# Shaping a minibinder for an archaeal Sm-like protein

An arginine sits on a loop of the target, just past the end of a strand, within reach of both a helix and a strand of the binder. The target is a putative snRNP Sm-like protein from Archaea, and its partner is a 74-residue minibinder. All structures and outcomes here are computed, and none comes from an experiment.

Target sequence: MKDSEGKMTQRPFDLLNEAIGKEVLVALKDNMQFRGTLKAFDVHMNIVLENAQELKDGEIKTKFGKLILRGDNVLLISP

Starting binder: QSREDIELLEMLVKVVDLVDKRRPGEEVNTAFMANDDFKRVTIAMPDGSIIKIKLDKDDTPKEIVKAVREFLNQ

A model of the two together, with the target as the first chain:
């Protein structure tokens, strides 16, 4: 797996930092959605959610105490 | 961000690296999930199949990386 050029922009991570501790909706490329409290993220946009719920078309709900999502699959994060 | 959450992120990076080395160039979705009863790594393939690696609720991040490595080497 190739890493990025090792450079990250500060503005998108500033918005994520402000969202830490808040409930967010995370949408993945495969039409999966998760809602939970944003606890942490890294430079790859890997994301830690706490008390998360899996949503699929609003129908299927699976609850997780802790959920960590691979950043390469994340399309958007909505506070 | 807690030290435990940072360790989990570092664990996921290692898991992703293991998966990507076996499937270079493929778009593979990887996630780690935990409840009071279990821990799990899921690996979703582009063809829609899903690999679920069930782990012990008490497994540490290092033990999880080792378990994923052993699973993928079978």
């Amino acid at each position: 797996m190739k890493d990025s050029e090792g450079k990250m922009t500060q503005r998108p991570f500033d918005l994520l930092n402000e969202a830490i501790g808040k409930e967010v909706l995370v949408a993945l490329k495969d039409n999966m959605q998760f809602r939970g409290t944003l606890k942490a993220f890294d430079v790859h946009m890997n994301i830690v959610l706490e008390n998360a719920q899996e949503l699929k078309d609003g129908e299927i709900k699976t609850k997780f105490g802790k959920l960590i999502l691979r950043g390469d699959n994340v399309l958007l994060i909505s506070p | 961000q807690s030290r435990e959450d940072i360790e989990l992120l570092e664990m996921l990076v290692k898991v992703v690296d293991l998966v990507d080395k076996r499937r270079p160039g493929e778009e593979v979705n990887t996630a780690f999930m935990a409840n009071d009863d279990f821990k799990r790594v899921t690996i979703a393939m582009p063809d829609g199949s899903i690999i679920k690696i069930k782990l012990d609720k008490d497994d540490t991040p290092k033990e999880i990386v080792k378990a994923v490595r052993e699973f993928l080497n079978q």

The binder's first helix runs across target Ala40, Asn46 and Ile68 to that arginine, Arg70. Its first strand pairs with the target backbone between Gly65 and Arg70. Each trial makes one change to the working design, the best version so far, and is compared with it.

## 1. Q1Y

Binder Gln1, in the terminal loop, rests against target Ile20 and Ala40 and hydrogen-bonds to the backbone of target Phe41. Is the Q1Y variant a weaker or stronger partner?

Much weaker, the prediction suggests, so the starting design stays. No reliable bound structure emerges, which leaves the cause uncertain. A bulky ring may be unable to replace the slender amide.

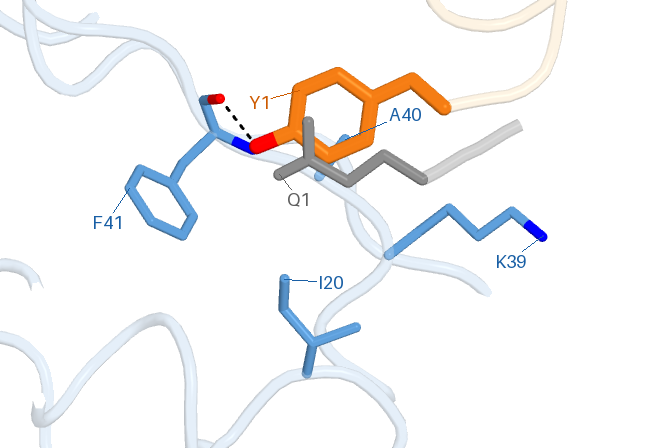
Q1Y beside target Ile20, Ala40 and Phe41, with the old side chain in gray, the new one in orange and target residues in blue. Throughout, dashed lines are the polar contacts of just the one model drawn; some don't hold up in repeat predictions, and the text doesn't count them.

## 2. D20E

Asp20, on the binder's first helix, forms a salt bridge with target Arg70. Is D20E beneficial, detrimental or neutral?

Strongly detrimental, as modelled, and Asp20 stays. Glutamate keeps the bridge but comes close to the negative charge of target Asp72, while binder Thr30 stops packing against Arg70. The extra reach probably brings repulsion.

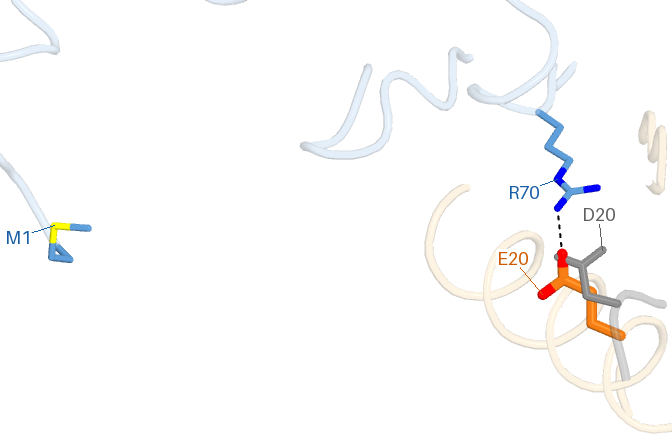
D20E with target Met1 and Arg70.

## 3. A31M

Ala31, on the binder's first strand, only grazes target Ile68 and Leu69. How does A31M look for binding?

Promising: predicted binding improves, and Met31 joins the working design. It packs against target Met32, Phe34 and Leu69. Covering this hydrophobic patch, largely beyond alanine's reach, seems to outweigh losses farther along the strand, including binder Met33's contact with target Leu67.

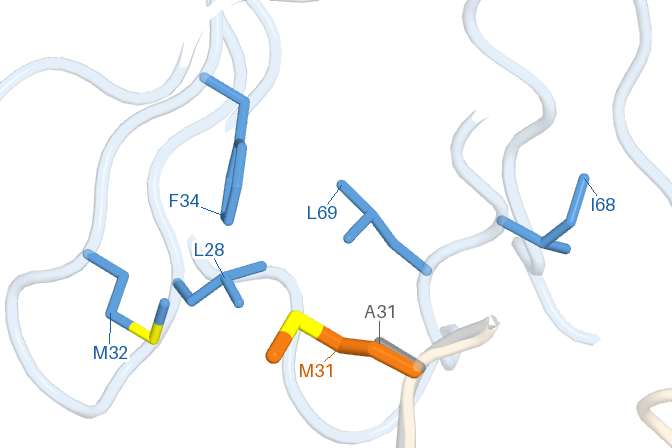
A31M among target Leu28, Met32, Phe34, Ile68 and Leu69.

## 4. L12F

Leu12, on the binder's first helix, lies against target Asn46, Ile68 and Arg70. How does L12F affect the thermodynamic favourability of binding?

It is predicted to go up, and Phe12 is carried forward with Met31. The ring keeps leucine's partners and adds target Leu69. It likely fills the space more completely, although binder Leu8 loses touch with target Ile68.

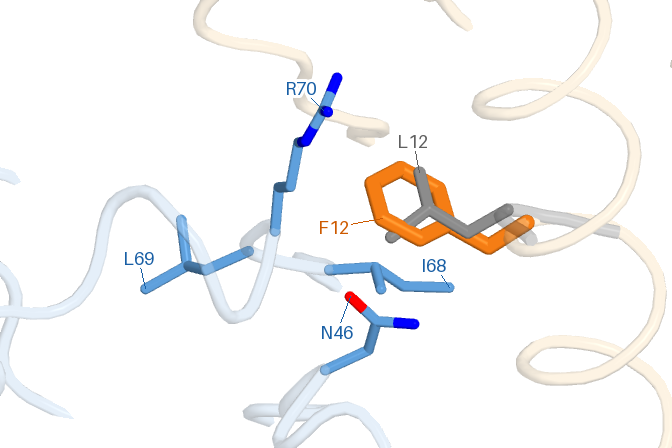
L12F with target Asn46, Ile68, Leu69 and Arg70.

## 5. R23Y

Arg23 sits in a binder loop with no lasting target contact. Can R23Y be regarded as beneficial for engaging the target?

No, it is computed to be inconsequential and is not kept. Tyrosine finds no partner either, which probably explains the result, though binder Thr30 loses some contact with target Arg70 and Asn73.

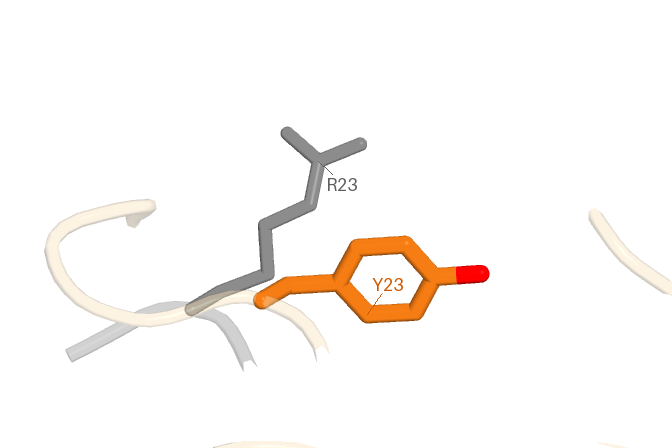
R23Y, with no target residue near enough to draw.

## 6. D5P

Asp5, early in the binder's first helix, makes a salt bridge with target Lys66. Does D5P make a weaker or stronger partner?

Weaker, by prediction, so Asp5 remains. Proline merely brushes target Ala40 and Val48. Binder Glu4 takes over the bridge, but binder Gln1 loses its hold on target Ile20, Ala40 and Phe41. Proline's constrained backbone may reshape the start of the helix.

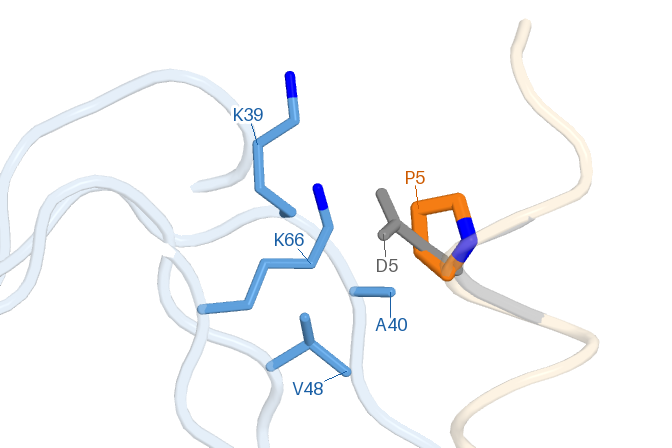
D5P near target Lys39, Ala40, Val48 and Lys66.

## 7. V28S

Val28, in the loop before the binder's first strand, lightly touches target Arg70 and Asn73. Which describes V28S: beneficial, detrimental or neutral?

Detrimental by a wide predicted margin, and it is dropped. Serine has no stable target contact, and binder Asn29 lets go of target Asp30 and Asn73. The backbone bond to target Arg70 passes from binder Thr30 to Met31, suggesting that valine helps keep the strand aligned.

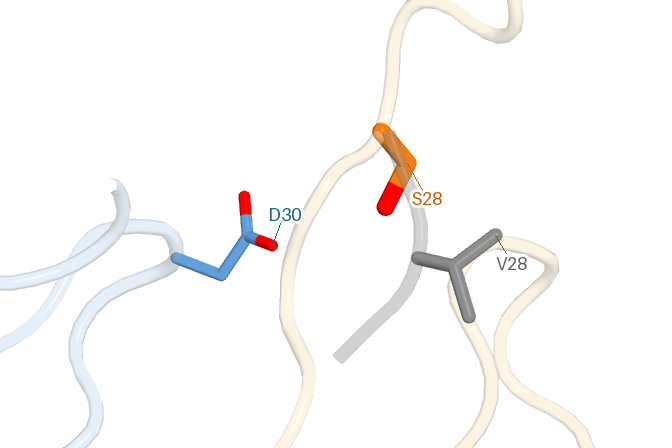
V28S near target Asp30, with the old binder overlaid on the new pose.

## 8. L8M

Leu8, on the binder's first helix, leans on target Lys66. How does L8M look for binding?

Unremarkable, with predicted binding about the same, so Leu8 stays. Methionine contacts target Ile68 instead, apparently trading one nonpolar contact for another of similar worth.

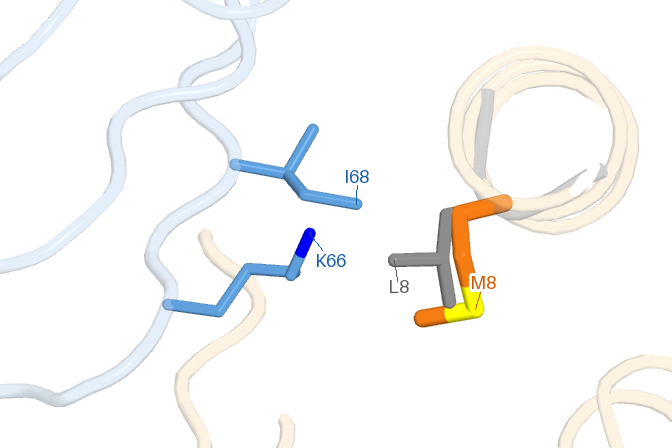
L8M with target Lys66 and Ile68.

## 9. T30E

Thr30, on the binder's first strand, holds target Arg70 through backbone pairing, further hydrogen bonding and packing, and also hydrogen-bonds with target Asn73. What does T30E do to the favourability of binding?

It falls sharply in the prediction, and Thr30 is retained. Glutamate gives up those contacts and lies against target Met32, while binder Met31 loses target Met32 and Phe34. An opposite charge near Arg70 seems a poor substitute for a compact, strand-favouring threonine.

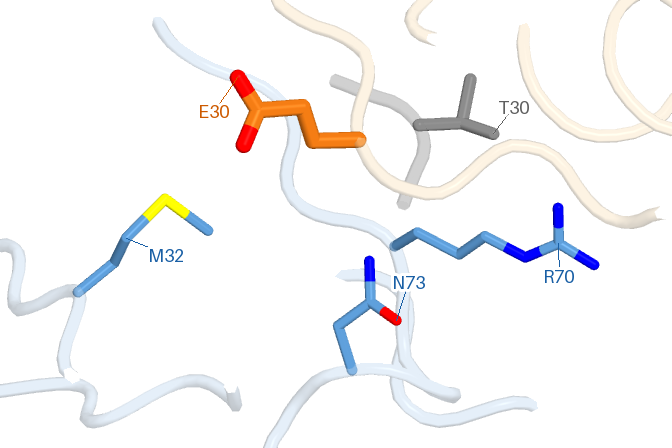
T30E with target Met32, Arg70 and Asn73.

## 10. V16Q

Val16, on the binder's first helix, presses against target Arg70. Can V16Q be counted as beneficial?

No, it is predicted to be highly detrimental, so Val16 stays. Glutamine still touches Arg70 and adds a hydrogen bond to target Asn46, but binder Thr30 loses its hydrogen bonds to Arg70. The longer, polar side chain may win its new bond at the strand's expense.

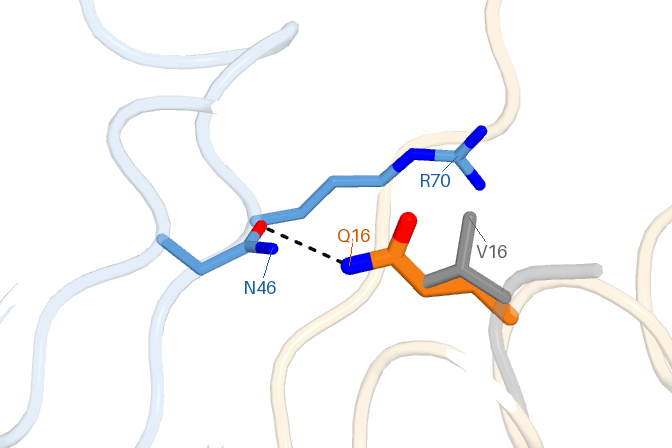
V16Q with target Asn46 and Arg70.

## 11. I50D

Ile50, on the binder's third strand, makes no sustained contact with the target. Is the I50D variant a weaker or stronger partner?

Apparently neither, as computed, and the working design is unchanged. Aspartate also stays clear of the target. This does not show whether the binder's own fold would tolerate the charge.

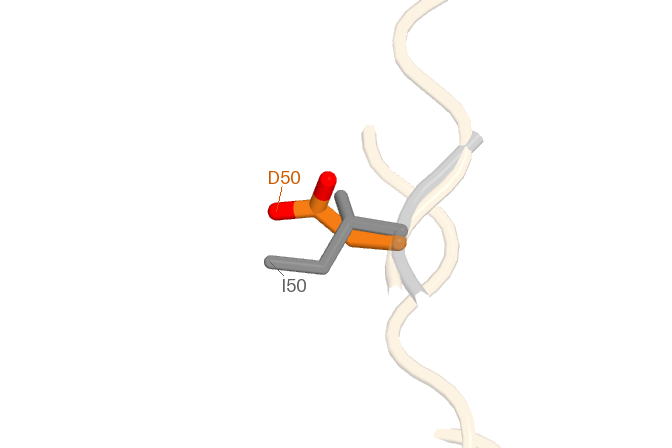
I50D, with no target residue within drawing range.

## 12. V13A

Val13, on the binder's first helix, just skims target Asp42, His44 and Asn46. Is V13A beneficial, detrimental or neutral?

Neutral in the prediction, and it is not adopted. Alanine loses those faint contacts, which presumably contribute little.

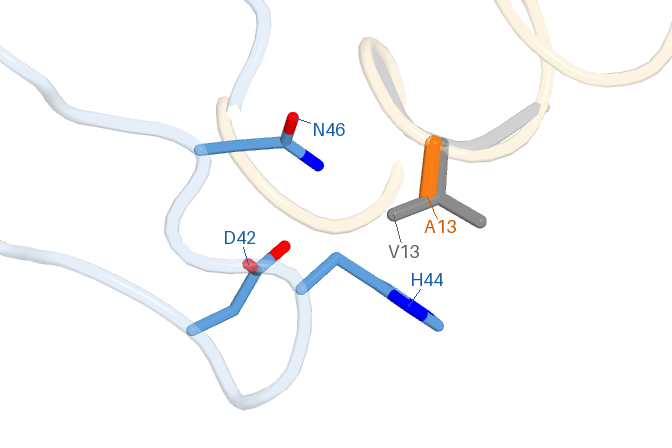
V13A near target Asp42, His44 and Asn46.

## 13. L8I

Binder Leu8 rests on target Lys66 in the working design. How does L8I look for binding?

Poor: modelled binding deteriorates, and leucine stays. Isoleucine touches target Val48, Lys66 and Ile68, so the contacts alone do not explain the decline. Unlike leucine and methionine, it branches next to the backbone, which may suit this helical position less well.

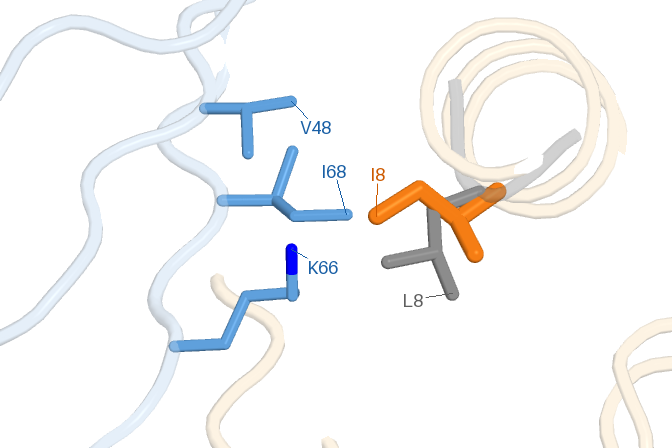
L8I with target Val48, Lys66 and Ile68.

## 14. F32A

Phe32, midway along the binder's first strand, pairs with the backbone of target Ile68 and packs against that residue. How is the favourability of binding affected by F32A?

It is computed to drop steeply, so Phe32 remains. Alanine loses both links and touches target Phe64 instead. Binder Asn29 loses its bond to target Asp30, and binder Thr30 part of its hold on Arg70. The ring probably helps seat the whole strand.

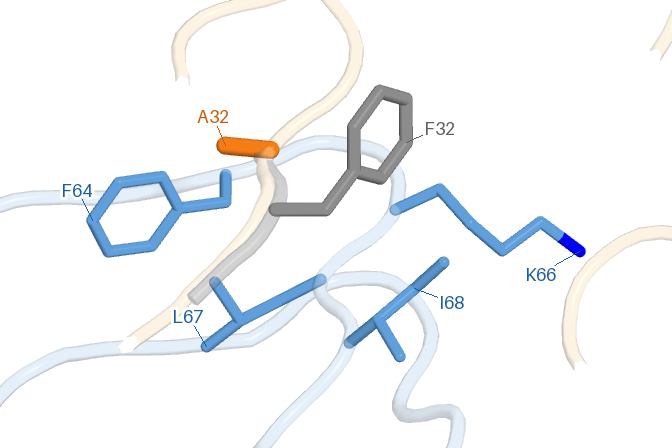
F32A with target Phe64, Lys66, Leu67 and Ile68.

## 15. N35M

Asn35, toward the end of the binder's first strand, hydrogen-bonds to the backbone of target Gly65. Can N35M be regarded as helpful for engagement?

No, its predicted effect is negligible, and it is left out. Met35 pairs backbone to backbone with target Lys66, while the backbone bond to target Arg70 moves from binder Thr30 to Met31. Gains and losses may balance. A similar shift accompanies V28S, so the shift alone cannot account for either outcome.

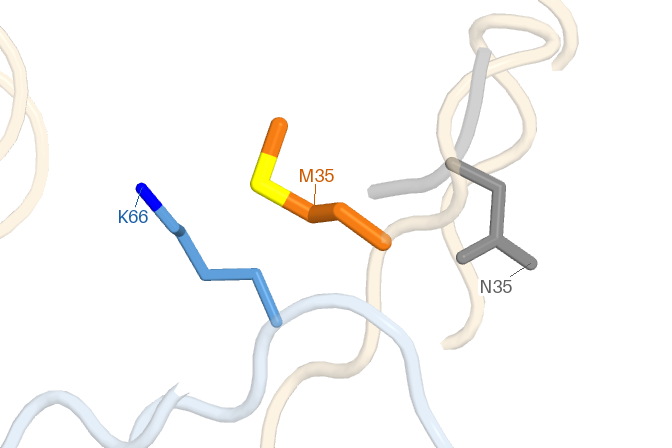
N35M beside target Lys66, with the old binder overlaid on the new pose.

## 16. F12W

Phe12, on the binder's first helix, contacts target Asn46, Ile68, Leu69 and Arg70. Does F12W give a weaker or stronger partner?

A far weaker one is predicted, and Phe12 stays. Tryptophan adds a hydrogen bond to Asn46 but loses Leu69, and binder Thr30 no longer hydrogen-bonds to Arg70. The space seems large enough to reward phenylalanine over leucine, yet too tight for a fused ring.

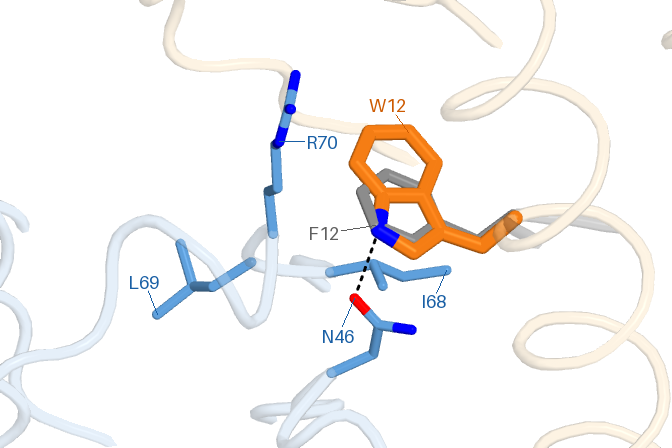
F12W with target Asn46, Ile68, Leu69 and Arg70.

## 17. D20Y

Binder Asp20 pairs its charge with target Arg70 from the first helix. Is D20Y beneficial, detrimental or neutral?

Detrimental, as modelled, so Asp20 is kept. Tyrosine makes no lasting target contact, and binder Thr30 also loses its grip on Arg70. Together with D20E, this suggests that the position needs both a negative charge and a short reach.

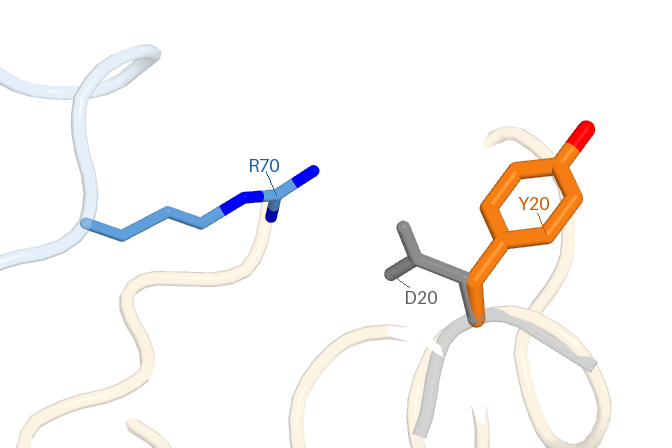
D20Y with target Arg70.

## The resulting design

The best design overall is A31M/L12F, which is predicted to bind far better than the start and has a confidently modelled interface.

Final binder: QSREDIELLEMFVKVVDLVDKRRPGEEVNTMFMANDDFKRVTIAMPDGSIIKIKLDKDDTPKEIVKAVREFLNQ

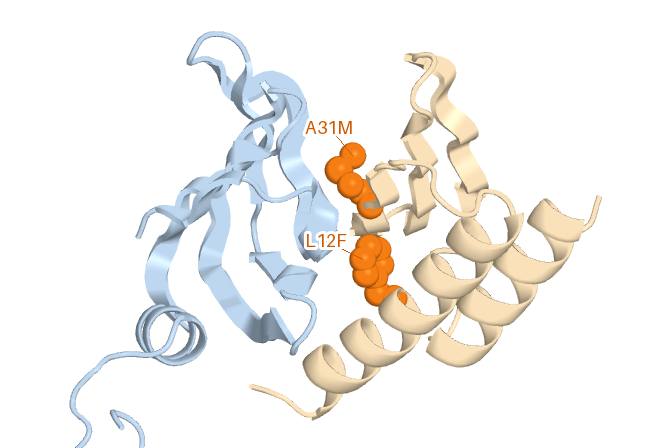
The final complex, with the target in pale blue, the binder in pale orange and the changed side chains, Phe12 and Met31, as orange spheres.

## What this target wants from a binder

The predictions favour a binder strand paired along target Gly65 to Arg70, with a helix packed beside it. On the strand, they favour a compact threonine at position 30, a methionine at 31 that reaches target Met32, Phe34 and Leu69, and a phenylalanine at 32 against target Ile68.

On the helix, the preferred setting for target Arg70 is a single aromatic ring at position 12, a small nonpolar valine at 16 and a short acidic aspartate at 20. Binder Gln1, Asp5 and Val28 also fare better than the replacements tried, and position 8 accepts leucine or methionine. The changes tried at binder positions 13, 23, 35 and 50 make little predicted difference.

The predictions argue against tyrosine at binder position 1, proline at 5, isoleucine at 8, serine at 28 and removal of the ring at 32. Above all, they discourage enlarging Phe12, Val16, Asp20 or Thr30, the binder residues around target Arg70. A bigger side chain there, even one that gains a hydrogen bond, tends to cost the strand some of its modelled hold on the arginine.